Client: The target is a GNAT family acetyltransferase from Neisseria.

Target sequence: MTNAVQHFPETRTFILSVGREQAGHLNYEISDGIWNITHTVVDPAFRGQGLAKVLVEAAIEEAKKHQVGLTASCDYAAAVLAKRKA

Starting nanobody: DVQLVESGGGLVQPGGSLRLSCAASGRTSSIIFMGWFRQAPGKEREFIGAILVKFGQIYYALSEKGRFTISRDNSKNTLYLQMNSLRPEDTAVYYCAAEGLIDSYSDVERYWGQGTLVTVSS

Co-folded model of the target and the binder:
């Protein structure tokens, strides 16, 4: 099964797909030009495969491409961001 | 693949309300988002809001000021836009849109309805 993450800027979401199934999504908000991750969700059927980290990493890469700051109020995403700084 | 048909547009006085409908048919199981856009004369098409179909989460454009409400009837594959406190500047063609996964699973495609005209005038 292939996975893919698609970014939907109009809804401020990232959607993770595994084959034809939506396995999860990530939401962010924009404040003062900075993206803040508010939710990281993985369907229970797809847990245990590191997919939540895949979502957060996709958001990190997209924010980098756009040269925007990225913060997180979501506990999981905040932990991922903190580890990448270390 | 996905066909979208809007209805409910018409002439309404300022301060009035309208409910637009969008019926989806075809390969609806591939749909990720369904949403509403509008295009006023001489302007670019403007996003209003969308629903993440699988999970039911609703998103509004940052510019949206709370007069419009999106809902969906899962049993009929129908998206609604409830518009309240309408103003002349809301005059536009309102479009339903859907974004769905294509056969490659690595990309999405957007489908559009024909649009329904809303005119707000006394």

Consultant: Everything I say about structures and binding comes from computed predictions, not measurements.

Client: Numbering each chain sequentially, what do the binder substitutions F33S and K54Y do in the first round?

Consultant: They bring a large predicted loss, so the starting design remains our reference. There, Phe33 in CDR1 rests against target Phe8, Thr11, Thr13 and Ile15, while Lys54 in CDR2 hydrogen-bonds to the backbone of target Gln22 and forms a salt bridge with target Asp43. The variant cannot be placed reliably. Losing either the aromatic packing or the charge pair could be responsible.

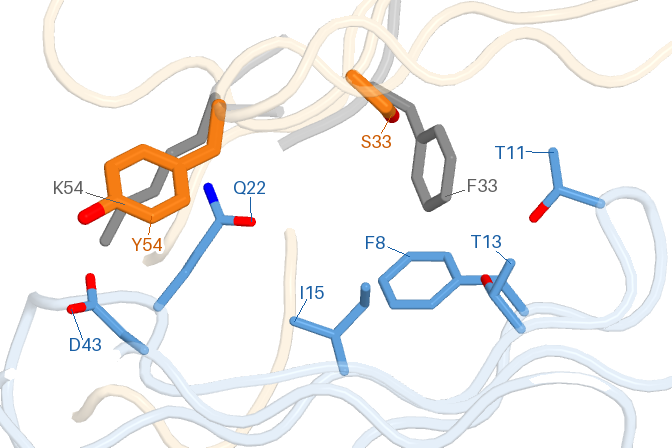
F33S and K54Y laid onto the earlier pose, with old side chains gray, new ones orange, and target Phe8, Thr11, Thr13, Ile15, Gln22 and Asp43 blue. Only one of the repeated predictions is pictured each time, with dashes for its possible hydrogen bonds; a bond that most other predictions lack is treated as absent in the text.

Client: What about Y105G, in CDR3?

Consultant: That is a predicted gain, and it becomes the reference. Tyr105 lies against target Gly19 and Arg20, whereas Gly105 makes a backbone hydrogen bond to target Ser17, which binder Leu101 now touches too. Having no side chain probably lets the loop settle against that strand.

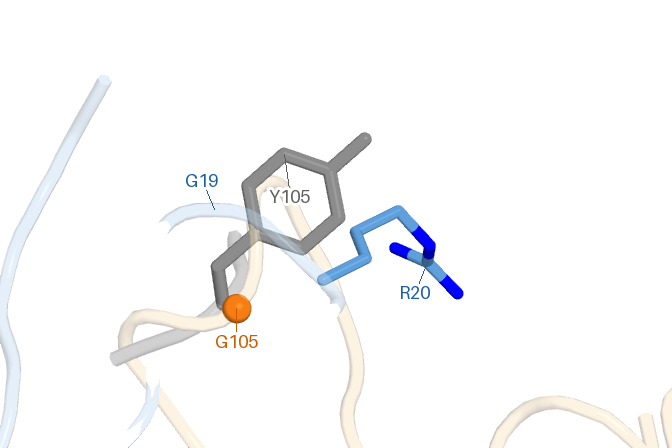
Y105G beside target Gly19 and Arg20.

Client: How do A50K and S104L fare?

Consultant: The variant is far less likely to bind, by the model. Ala50 in CDR2 only grazes target Thr11; lysine presses against it and pairs with target Glu10. In CDR3, Ser104 brushes target Gly19 and Arg20, while leucine finds no lasting partner. Binder Phe33 loses target Thr13, and Gly105 its bond to target Ser17, so the new salt bridge apparently cannot offset the disturbance.

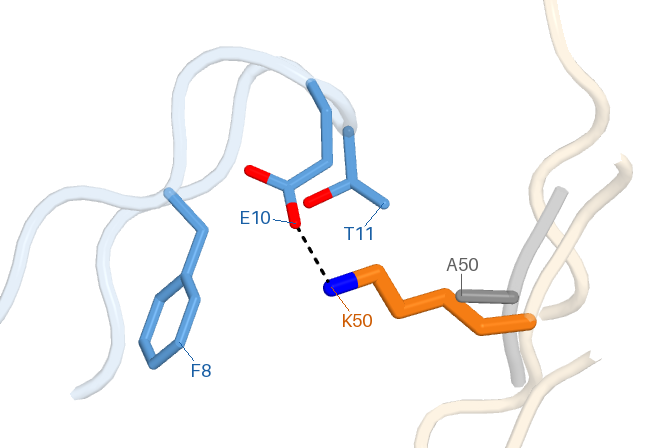
A50K near target Phe8, Glu10 and Thr11.

Client: And L52I with R110L?

Consultant: A large predicted loss, with no dependable binding pose. In the reference, Leu52 in CDR2 contacts target Ile15 and His25, and Arg110 in CDR3 forms a salt bridge with target Glu10. Leucine cannot replace that charge, and isoleucine branches closer to the backbone, but this round cannot separate the two effects.

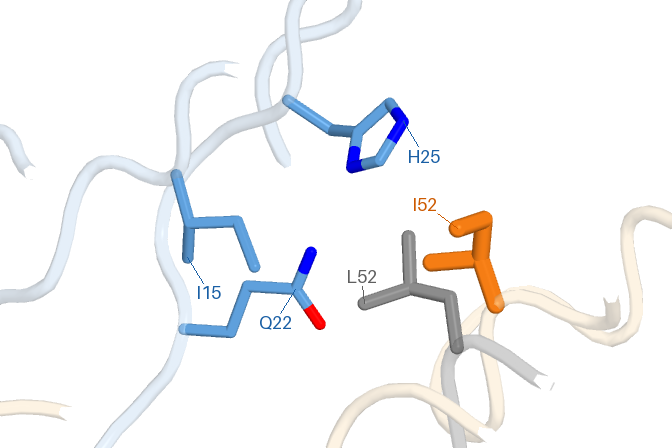
L52I with target Ile15, Gln22 and His25.

Client: What happens with G105R?

Consultant: Binding becomes less likely, by the model. Arginine makes no stable contact, and target Ser17 loses both the backbone hydrogen bond and its contact with binder Leu101. This fits the idea that a bulky side chain here keeps the loop from settling.

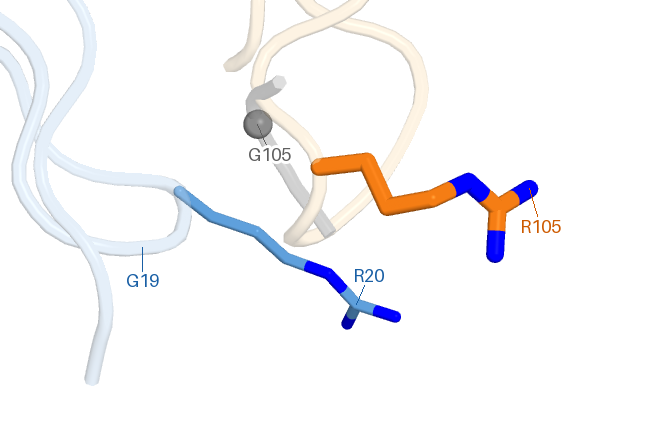
G105R near target Gly19 and Arg20.

Client: Suppose the substitutions are S104M and S106P.

Consultant: They give a predicted loss. Met104 gives up serine's light touch on target Gly19 and Arg20. Pro106 meets target Ala4 in place of serine's backbone hydrogen bond to target Gln6, and both contacts with target Ser17 disappear. Proline restricts the backbone and lacks an amide hydrogen, so it may reshape CDR3, though methionine could contribute.

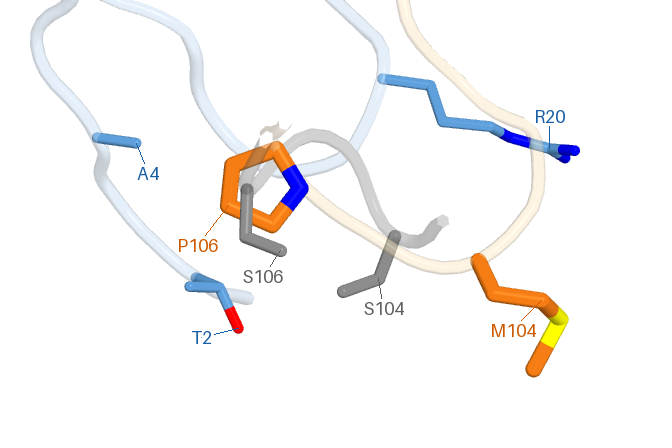
S104M and S106P with target Thr2, Ala4 and Arg20.

Client: Where does Y59S, in CDR2, come out?

Consultant: About level in the predictions, so the reference stays. Tyr59 covers target Thr11, Thr13 and Asn27 and hydrogen-bonds to the last; serine touches Thr11 and bonds to its backbone. Binder Phe55 picks up target Val41, and binder Gln57 target Asn27. These additions may compensate for the missing ring and for the contacts with target Ser17, which also go.

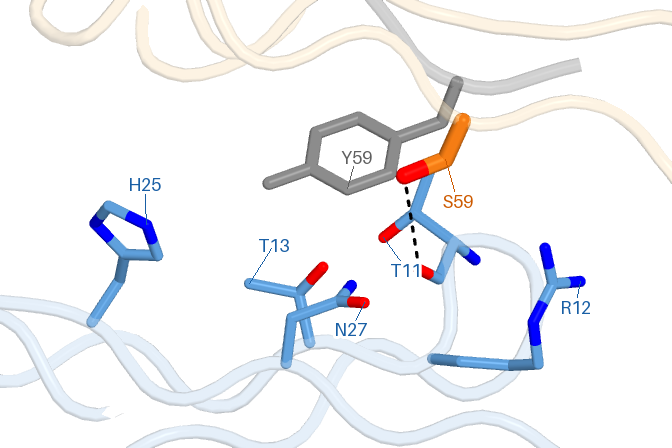
Y59S with target Thr11, Arg12, Thr13, His25 and Asn27.

Client: What of I31V together with K54D?

Consultant: The predicted loss is large, and no reliable pose emerges. Ile31 in CDR1 only skims target Gln22, whereas Lys54 bonds to that residue's backbone and pairs with target Asp43. Aspartate is shorter and would bring a negative charge toward another, making it the likelier cause, although it is not tested alone.

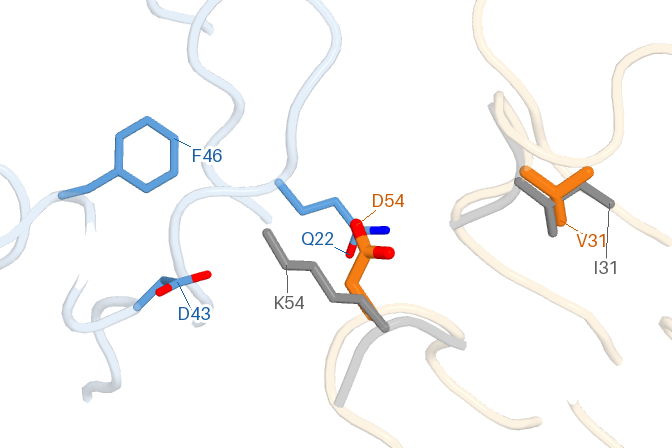
I31V and K54D laid onto the earlier pose, with target Gln22, Asp43 and Phe46.

Client: How does D103Y compare?

Consultant: It is less likely to bind, by the model. Asp103 in CDR3 makes a backbone hydrogen bond to target Arg20, which tyrosine hardly reaches, and binder Gly105 loses its bond to target Ser17. A small acidic residue plausibly suits the arginine's surroundings better than a large neutral ring.

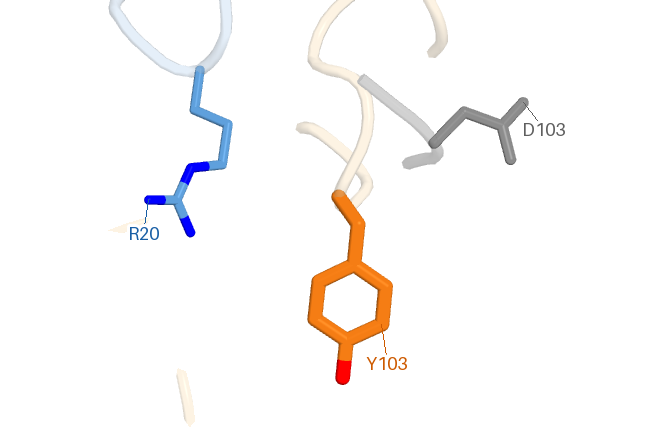
D103Y beside target Arg20.

Client: And S30T, in CDR1?

Consultant: The prediction is essentially unchanged, and Ser30 stays. Neither residue holds a contact with the target, so the extra methyl group seems to have little to affect.

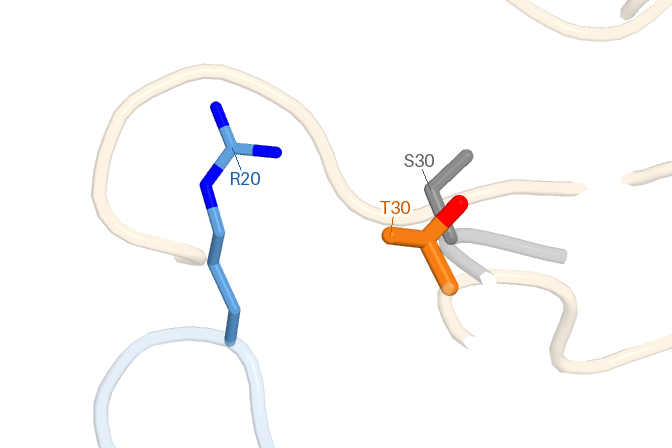
S30T shown with target Arg20.

Client: What is the effect of G105L?

Consultant: A large predicted loss. Leucine rests against target Gly19, and binder Phe55 gains target Asp43, but target Ser17 loses its contacts with binder residues 101 and 105. As with tyrosine and arginine, the side chain appears to obstruct the close approach that glycine allows.

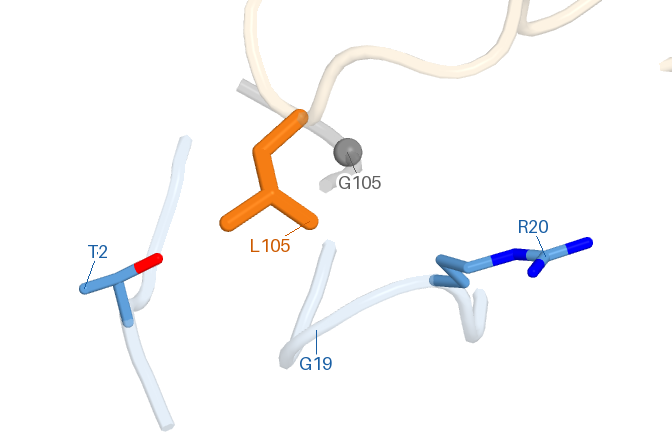
G105L with target Thr2, Gly19 and Arg20.

Client: What does the round with Q57N and V108S show?

Consultant: A predicted gain, and both enter the reference. Gln57 in CDR2 has no consistent partner, while asparagine lightly touches target His25 and Asn27. In CDR3, Val108 sits against target Gln6 and Phe8; serine instead hydrogen-bonds to Gln6, as binder Ser106 loses its own backbone bond there. A hydroxyl may suit that polar spot, but the credit belongs to the pair.

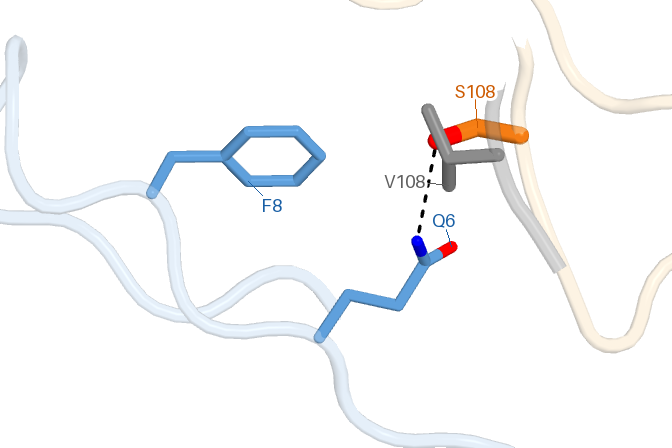
V108S beside target Gln6 and Phe8.

Client: How about L52N and I102T?

Consultant: This variant is more likely to bind, by the model, and becomes the reference. Asn52 trades leucine's packing against target Ile15 and His25 for a hydrogen bond to target Gln22. Binder Asn57 gains a bond to target His25, while binder Ile32 parts from target Gln22. Residue 102 in CDR3 only grazes target Arg20 either way. The polar CDR2 contacts are a plausible explanation, though neither substitution is isolated.

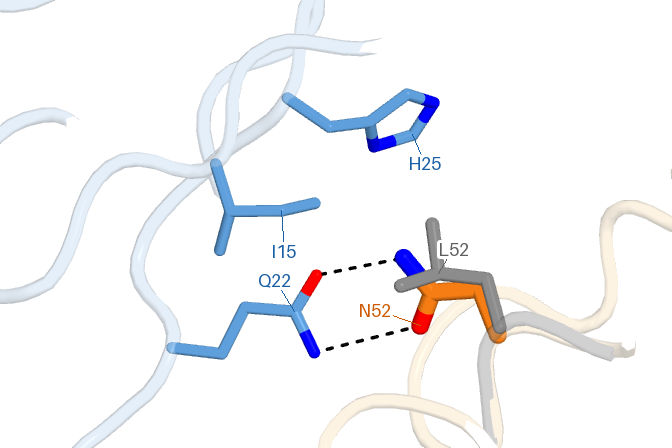
L52N with target Ile15, Gln22 and His25.

Client: What follows from I32F plus L101I?

Consultant: A predicted loss. Ile32 in CDR1 touches target Ile15, and phenylalanine adds target Phe8 and Gln22. Ile101 in CDR3 keeps leucine's partners, target Ser17, Arg20 and Glu21. The contacts do not explain this result, a reminder that touching more residues need not help.

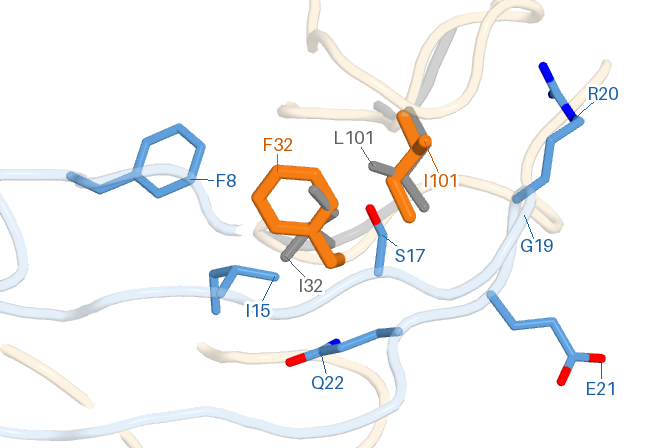
I32F and L101I with target Phe8, Ile15, Ser17, Arg20, Glu21 and Gln22.

Client: And Y59I alongside D107E?

Consultant: There is no clear predicted change, so neither is kept. Ile59 retains target Thr11 but lets go of Thr13 and Asn27, and residue 107 in CDR3 just brushes target Gln6 in both forms. Binder Asn57 loses its bond to target His25. New contacts may balance this: binder Ile32 reaches target Phe8 and Gln22, and binder Phe47 target Thr11.

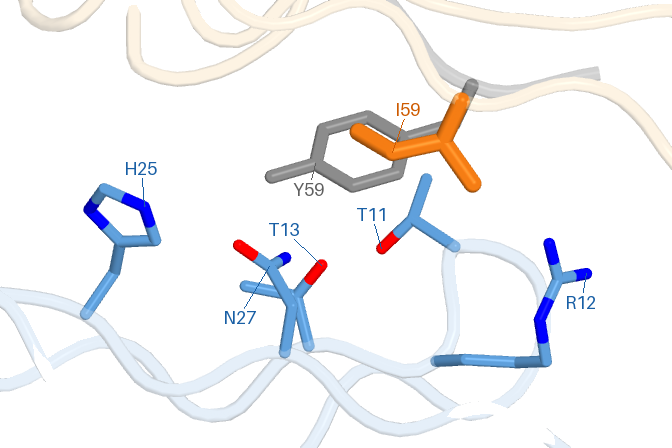
Y59I with target Thr11, Arg12, Thr13, His25 and Asn27.

Client: What does Y59W do?

Consultant: It makes binding far less likely, by the model. Tryptophan still covers target Thr13 and Asn27, but hydrogen-bonds to the backbone of target Thr11 instead of to Asn27. The binder's framework contacts shift: Tyr60 and Leu62 lose target Arg12, and Phe47 moves from target Glu10 to Thr11. Although binder Phe37 gains target Thr11 and binder Arg45 pairs with target Glu10, the larger ring seems to push the framework into a poorer fit.

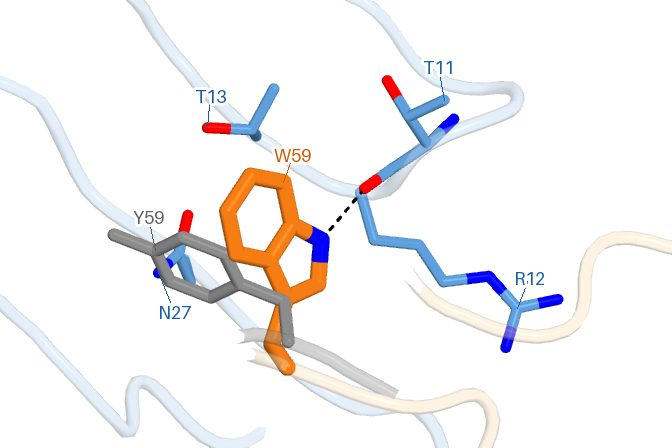
Y59W with the old binder laid onto the new pose, near target Thr11, Arg12, Thr13 and Asn27.

Client: Take D107K with S108R.

Consultant: That pair is a predicted loss. Lys107, like aspartate, scarcely meets target Gln6. Arg108 exchanges serine's backbone and side-chain hydrogen bonds to target Gln6 for a bond to the backbone of target His7 and packing against target Phe8. Both contacts with target Ser17 vanish, suggesting that the longer, positive side chains displace CDR3.

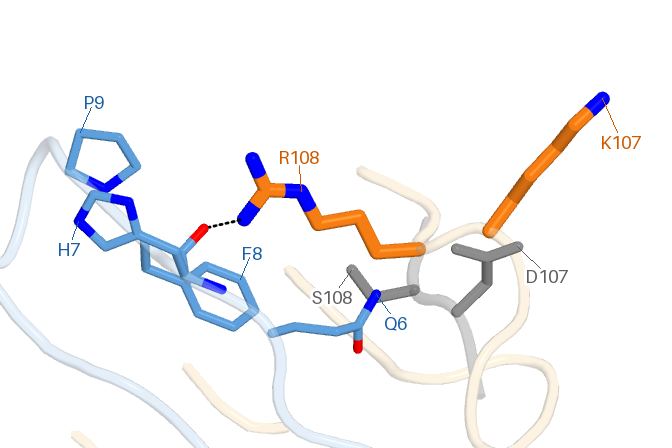
D107K and S108R with target Gln6, His7, Phe8 and Pro9.

Client: How does L101F fare?

Consultant: It is about as likely to bind, by the model, and leucine stays. Phenylalanine keeps target Ser17, Arg20 and Glu21 and adds Gln22. There appears to be room for a ring, but no reward for it.

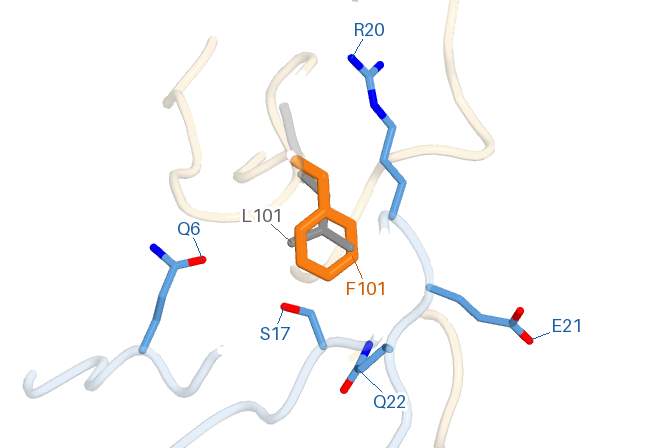
L101F with target Gln6, Ser17, Arg20, Glu21 and Gln22.

Client: And D107I?

Consultant: The prediction holds steady, as does the reference. Both side chains make only glancing contact with target Gln6, so the negative charge here seems dispensable.

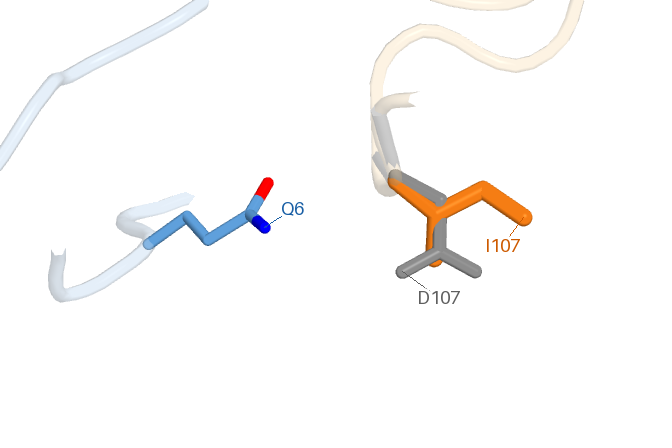
D107I beside target Gln6.

Client: Which design is best overall?

Consultant: The one carrying L52N, Q57N, I102T, Y105G and V108S. It shows a large predicted gain over the start, with a confidently modelled interface.

Its sequence: DVQLVESGGGLVQPGGSLRLSCAASGRTSSIIFMGWFRQAPGKEREFIGAINVKFGNIYYALSEKGRFTISRDNSKNTLYLQMNSLRPEDTAVYYCAAEGLTDSGSDSERYWGQGTLVTVSS

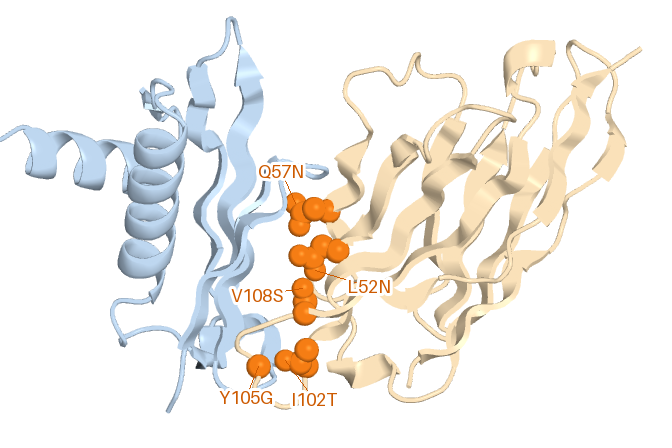
The whole final complex, with the target pale blue, the binder pale orange and side chains that differ from the start as orange spheres.

Client: What does this target want from a binder?

Consultant: The predictions favor hydrophobic packing flanked by polar contacts. The binder's aromatic Phe33 and aliphatic Ile32 cover the patch around target Phe8 and Ile15, while binder Phe55 lies against target His25 and Val41. Charges are matched: binder Lys54 with target Asp43, binder Arg110 with target Glu10, and binder Asp103 with target Arg20. The case for positions 33, 54 and 110 rests on their contacts and on paired substitutions.

In CDR3, the model prefers glycine at 105, whose backbone reaches target Ser17, and accepts leucine or phenylalanine at 101. The favored design also has short hydrogen-bonding side chains at 52, 57 and 108, facing target Gln22, His25 and Gln6 respectively, though each arrives with a second substitution. Binder positions 30 and 107 look more forgiving, and 59 tolerates residues smaller than tyrosine.

The predictions argue against bulk at 105, tryptophan at 59, tyrosine at 103 and removing the matched charges. They also suggest judging any new contact by what it costs elsewhere in the interface.